Engineer: The target is a nucleotidyltransferase family protein from a Chloroflexia bacterium, possibly a single domain of it: MTEGSDKRVPPDVQALLRTLKAHSVEFVVAGSVAVEAWGADVGVPGDLDIVPATNRRNLERLVNAMRQVDAQSWPVTGRWVSGDGGETTWEEYVDNDPRRGQPQPDADPDNIETLDSLFSTRHGELDIVPRISGTFEELIHRAAVLTVRGVDNVDVMSIDDLLVHLTVPRRKKDVGRVAVLRGRQRESSRS

The starting binder is an antibody Fv: VH: QVQLVQSGAEVKKPGSSVKVSCKASGGTFSDLVISWVRQAPGQGLEWMGGINVLLDLPNYAQKFQGRVTITADESTSTAYMELSSLRSEDTAVYYCARDLVSYRGGRPYGLGQIEIWGQGTTVTVSS VL: QSALTQPASVSASPGQSITISCTGTSSFTDYMDIVSWYQQHPGKAPKLLIFDASNRASGVSHRFSGSKSGNTASLTISGLQAEDEADYYCASTDYRYRLVFGTGTKVTVL

Where does it sit?

Analyst: On helices, strands and loops between target residues Ile112 and Arg182. Binder residues carry H: or L: for the heavy or light chain, target residues have no prefix, and numbering is sequential along each chain. All structures and effects here are computed, and none is confirmed by experiment.

Engineer: The first candidate has valine in place of H:Asp99 and tyrosine in place of L:Arg96. How does it fare?

Analyst: The predicted effect is strongly negative, and no reliable pose emerges. In the parent sequence, meaning the best design so far, H:Asp99 only grazes Arg170, while L:Arg96 forms a salt bridge with Asp161. Losing that charge pair may matter, but either replacement could be responsible.

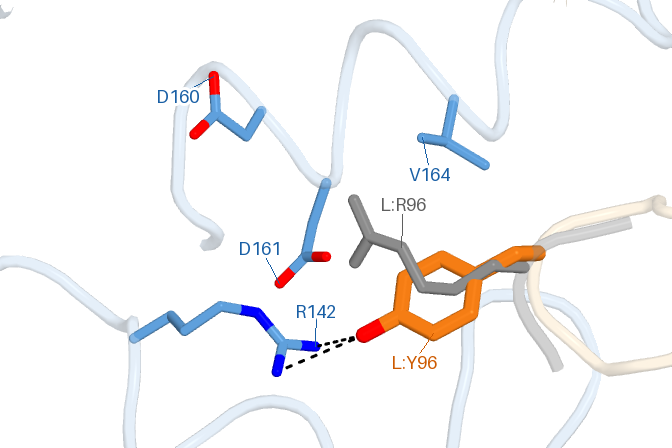
Tyrosine in place of L:Arg96 near Arg142, Asp161 and Val164, with the old side chain gray, the new one orange and target residues blue. Here and below, any dashes link polar atoms that lie close in one sampled model; the discussion ignores those that don't recur across predictions.

Engineer: What about asparagine in place of H:Leu57, with leucine in place of H:Val101?

Analyst: The pair has a large negative predicted effect, with no dependable pose. H:Leu57, in CDR-H2, lies against Leu163, Leu166, Thr167 and Val178, a mostly hydrophobic patch that probably suits a polar amide poorly. H:Val101, in CDR-H3, rests on Val168. Their contributions can't be separated.

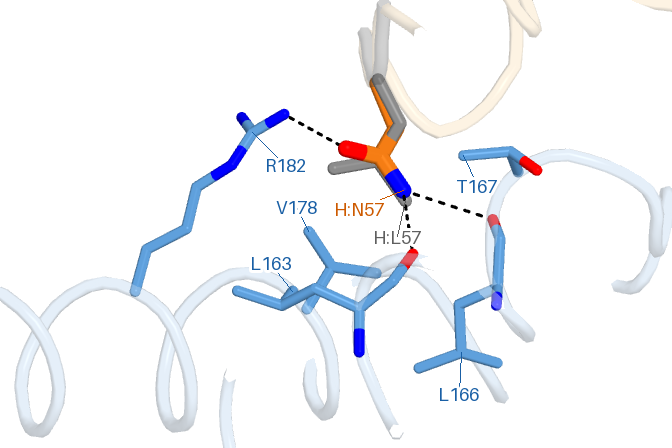
Asparagine in place of H:Leu57, with Leu163, Leu166, Thr167 and Val178.

Engineer: And phenylalanine in place of H:Val101, alone?

Analyst: Strongly negative in the prediction, which leaves the antibody's placement uncertain. The space beside Val168 presumably holds valine but not an aromatic ring.

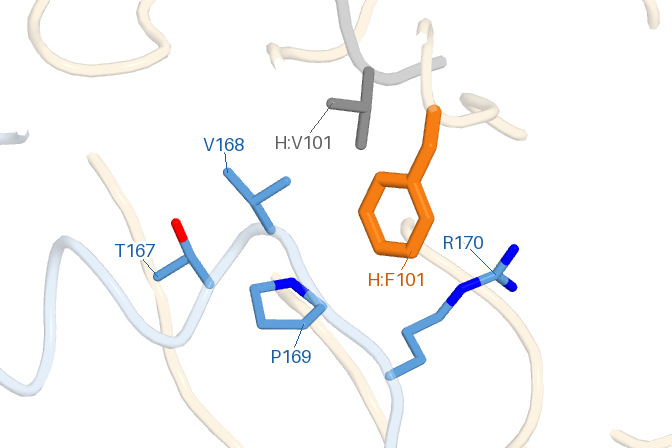
Phenylalanine in place of H:Val101, beside Val168 and Arg170.

Engineer: Methionine in place of H:Leu54, plus glycine in place of L:Asp30?

Analyst: The predicted effect is neutral, so the parent sequence stays. Methionine keeps leucine's contact with Arg171, trading Arg170 and Val175 for Lys172. Glycine gives up a CDR-L1 salt bridge with Arg131, which seems dispensable unless gains elsewhere offset it.

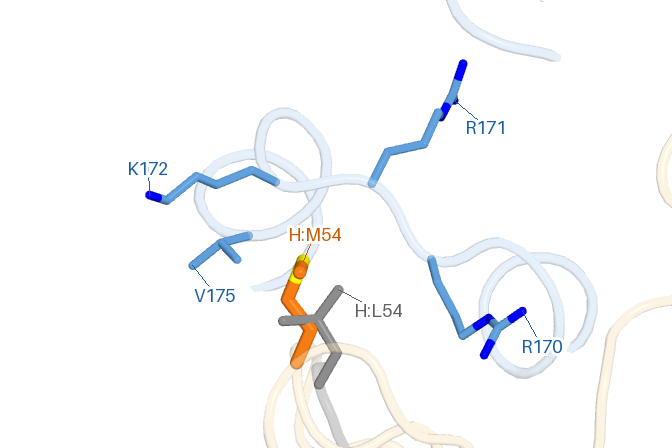
Methionine in place of H:Leu54, among Arg170, Arg171, Lys172 and Val175.

Engineer: What does lysine in place of H:Gly105 do?

Analyst: Its predicted effect is positive, and this candidate becomes the parent sequence. Glycine has no stable contact, whereas lysine reaches from CDR-H3 to form a salt bridge with Glu113 and a hydrogen bond to the Asp116 backbone. A long, basic side chain plausibly complements this acidic patch.

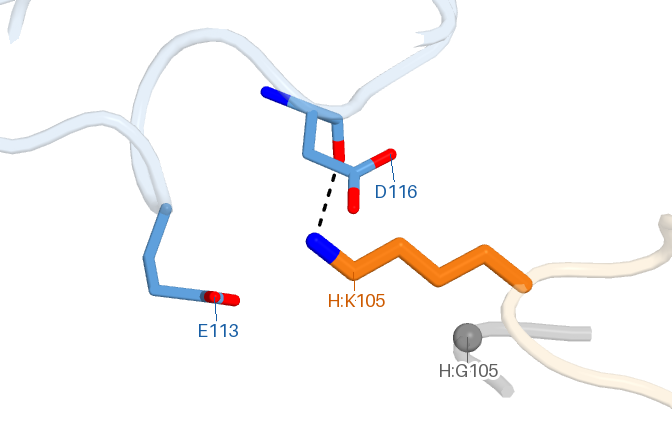
Lysine in place of H:Gly105, with Glu113 and Asp116.

Engineer: Arginine in place of H:Leu55?

Analyst: The prediction shows a large negative effect and no trustworthy pose. Leucine nestles against Leu166, Asp174, Val175 and Val178. Despite the aspartate, these surroundings are mainly nonpolar, and burying a charge there is probably costly.

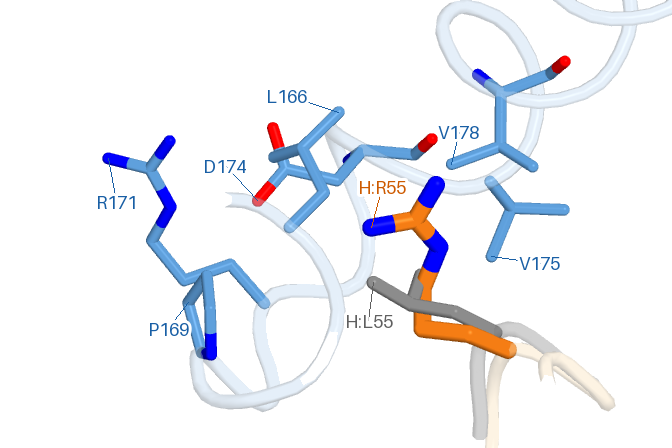
Arginine in place of H:Leu55, overlaid on the parent sequence's pose near Leu166, Asp174, Val175 and Val178.

Engineer: How about isoleucine in place of H:Val33, with tryptophan in place of L:Ser27?

Analyst: Together they have a positive predicted effect, and both join the parent sequence. In CDR-H1, valine leans on Arg170, while isoleucine just brushes Thr167 and Val168. Neither residue at L:27 touches the target consistently. The contacts don't explain the gain or show which replacement supplies it.

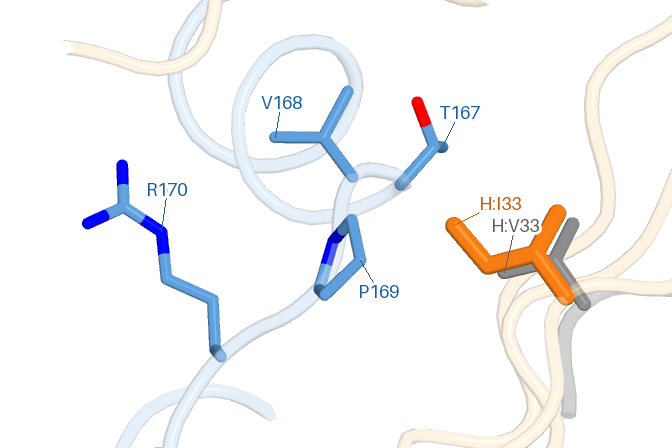
Isoleucine in place of H:Val33, near Thr167, Val168 and Arg170.

Engineer: Phenylalanine in place of L:Tyr95?

Analyst: That is neutral in the prediction and isn't kept. The CDR-L3 ring still meets Gly134 and Glu138, though no longer Ser133, suggesting that the hydroxyl adds little.

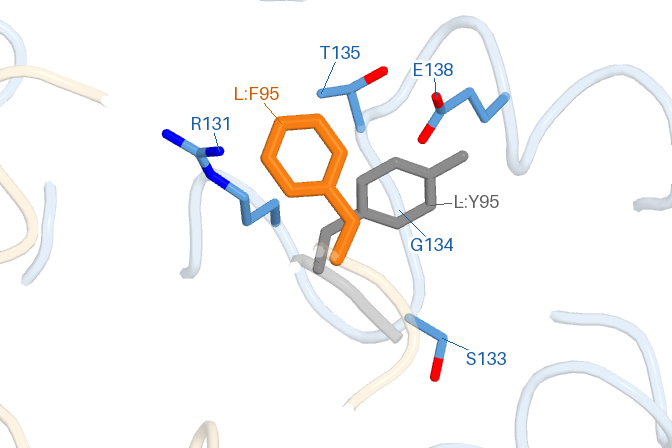
Phenylalanine in place of L:Tyr95, beside Ser133, Gly134 and Glu138.

Engineer: What happens with arginine in place of H:Leu57?

Analyst: A strongly negative effect is predicted, without a settled pose. As with asparagine, a polar group is offered to the patch around Leu163, Leu166 and Val178, which likely needs a hydrocarbon partner. This time the replacement acts alone.

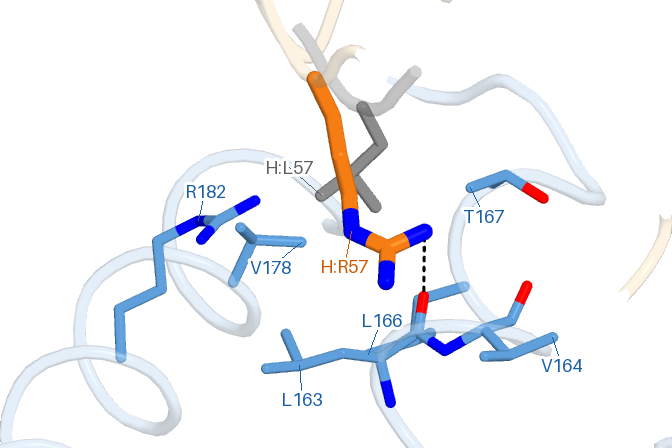
Arginine in place of H:Leu57, with Leu163, Leu166, Thr167 and Val178.

Engineer: Leucine in place of L:Arg96?

Analyst: The predicted effect is negative. Leucine preserves the contact with Val164 but loses the Asp161 salt bridge and a hydrogen bond to the Ser133 backbone. Those interactions apparently outweigh any repulsion between the binder's arginine and nearby Arg142.

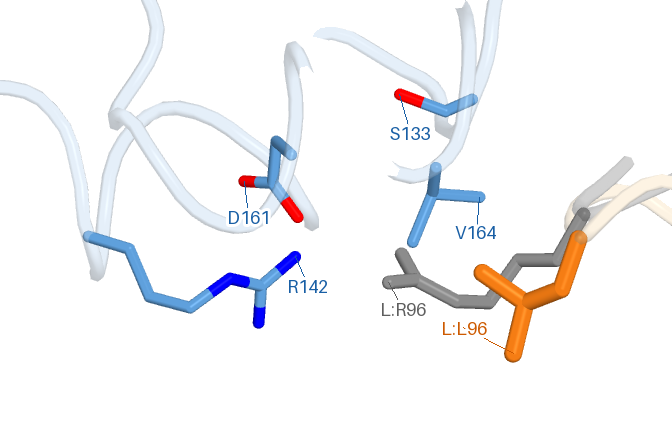
Leucine in place of L:Arg96, among Ser133, Arg142, Asp161 and Val164.

Engineer: Asparagine in place of H:Ile33, together with phenylalanine in place of H:Leu55?

Analyst: For this candidate the predicted effect is strongly negative. Phenylalanine retains leucine's partners, but H:Leu57 loses Val178, and asparagine merely skims Thr167. The ring may crowd its neighbour, or H:33 may prefer a nonpolar residue; neither is isolated.

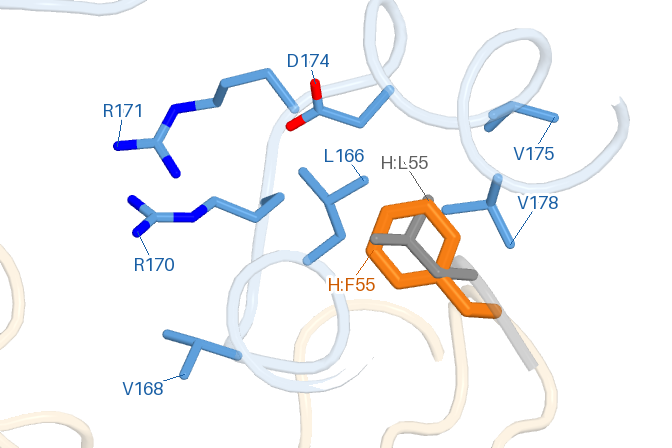
Phenylalanine in place of H:Leu55, near Leu166, Asp174, Val175 and Val178.

Engineer: Proline in place of H:Val101?

Analyst: Positive, according to the prediction, so proline enters the parent sequence. It rests on Val168 just as valine does, so the contacts offer no explanation. Proline is compact and restricts the backbone, which might steady CDR-H3.

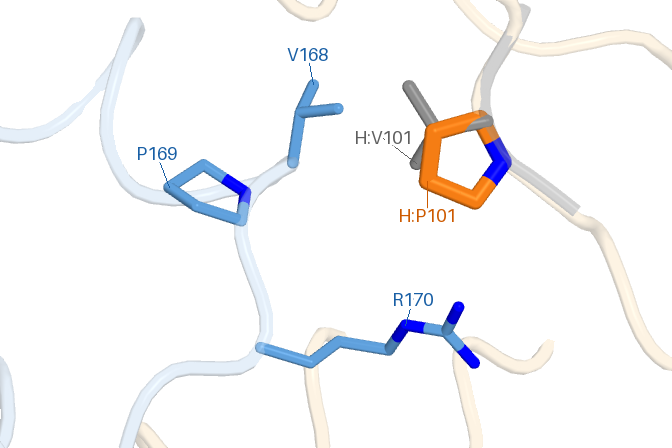
Proline in place of H:Val101, beside Val168, Pro169 and Arg170.

Engineer: And valine in place of H:Leu57?

Analyst: It brings a large negative predicted effect. Valine still touches Thr167 and Val178 but misses Leu163 and Leu166, and the neighbouring salt bridge from H:Asp56 to Arg182 disappears. Being hydrophobic seems insufficient without leucine's reach.

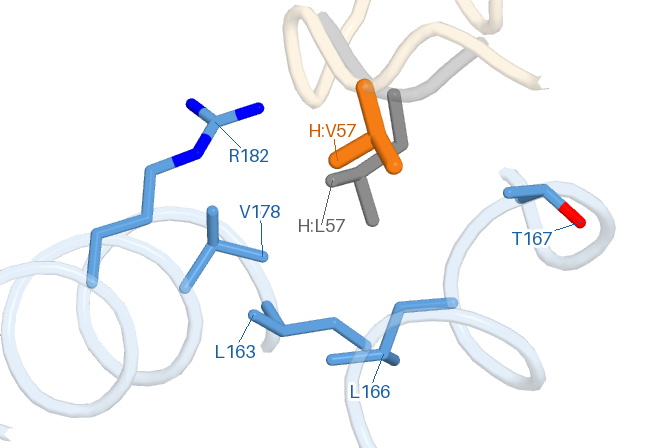
Valine in place of H:Leu57, with Leu163, Leu166, Val178 and Arg182.

Engineer: Tryptophan in place of H:Pro58, plus asparagine in place of H:Arg107?

Analyst: The predicted effect is strongly negative, and the pose is unresolved. H:Arg107 forms salt bridges with Asp116 and Asp127, which neutral asparagine cannot reproduce. H:Pro58 has only glancing contact with Thr167 and Arg182, but tryptophan could distort CDR-H2. Either may account for the drop.

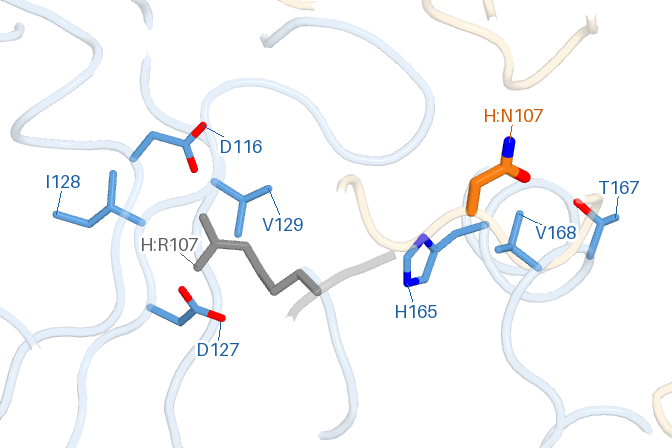
Asparagine in place of H:Arg107, overlaid on the parent sequence's pose near Asp116, Asp127 and Val129.

Engineer: Asparagine in place of L:Ser54, with arginine in place of L:Tyr97?

Analyst: Their predicted effect is neutral, and neither is retained. L:54, in CDR-L2, has no lasting target contact either way. Arginine loses tyrosine's hydrogen bond to His165 but makes one to the Ile132 backbone and still lies along Val164 and Val168. Its aliphatic stem may stand in for the ring.

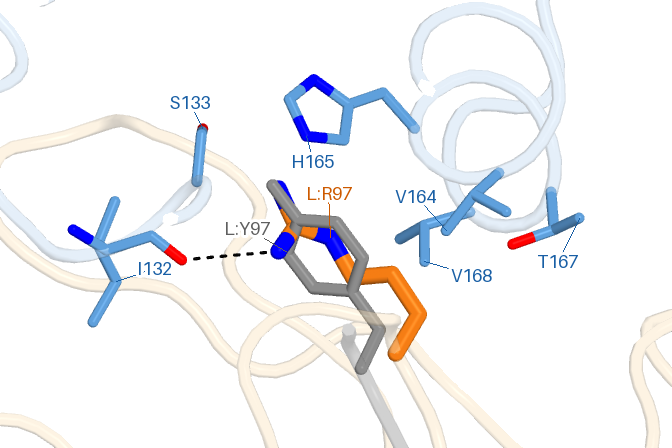
Arginine in place of L:Tyr97, near Ile132, Val164, His165 and Val168.

Engineer: Serine in place of H:Pro101, and aspartate in place of H:Arg104?

Analyst: Neutral in the prediction, leaving the parent sequence unchanged. Aspartate forfeits salt bridges with Glu113 and Asp116, while serine exchanges the Val168 contact for a backbone hydrogen bond with Arg170. H:Tyr103 newly engages His165 and Val168, which may compensate.

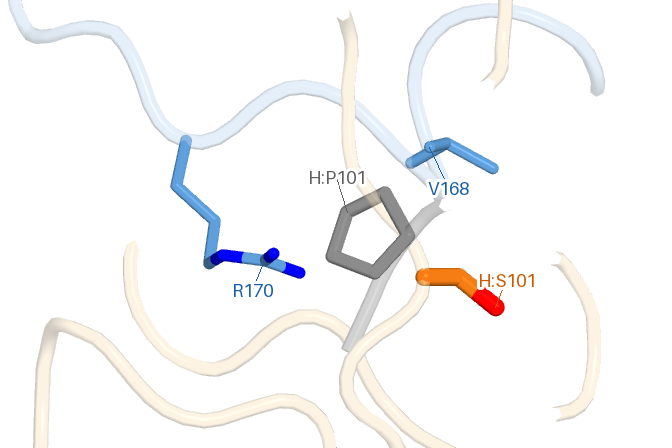
Serine in place of H:Pro101, beside Val168 and Arg170.

Engineer: Which design is best overall?

Analyst: The one carrying H:Ile33, H:Pro101, H:Lys105 and L:Trp27. Its predicted effect relative to the start is strongly positive, and its interface is modelled with confidence: VH: QVQLVQSGAEVKKPGSSVKVSCKASGGTFSDLIISWVRQAPGQGLEWMGGINVLLDLPNYAQKFQGRVTITADESTSTAYMELSSLRSEDTAVYYCARDLPSYRKGRPYGLGQIEIWGQGTTVTVSS VL: QSALTQPASVSASPGQSITISCTGTSWFTDYMDIVSWYQQHPGKAPKLLIFDASNRASGVSHRFSGSKSGNTASLTISGLQAEDEADYYCASTDYRYRLVFGTGTKVTVL

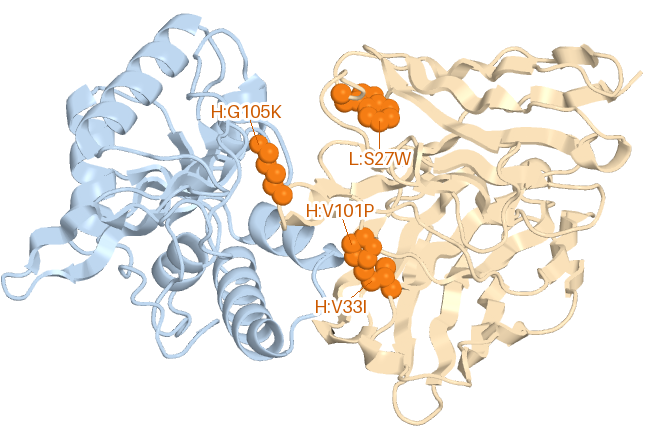
The final complex, with the target pale blue, the binder pale orange and side chains that differ from the start as orange spheres.

Engineer: So what does this target want from a binder?

Analyst: The predictions favor leucines at H:55 and H:57, covering the hydrophobic surface of Leu163, Leu166, Val175 and Val178. Beside Val168 they favor a compact residue at H:101, with proline doing best.

They also favor basic side chains facing acidic ones: lysine at H:105 toward Glu113 and Asp116, arginine at L:96 toward Asp161, and probably arginine at H:107 toward Asp116 and Asp127. Isoleucine at H:33 and tryptophan at L:27 are supported only as a pair. L:95 accepts either tyrosine or phenylalanine, and H:54, H:104, L:30 and L:97 appear adaptable, though only in paired replacements.

They argue against charge at H:55 or H:57, a shorter side chain at H:57, a bulky aromatic at H:101, and trading L:Arg96 for a nonpolar residue.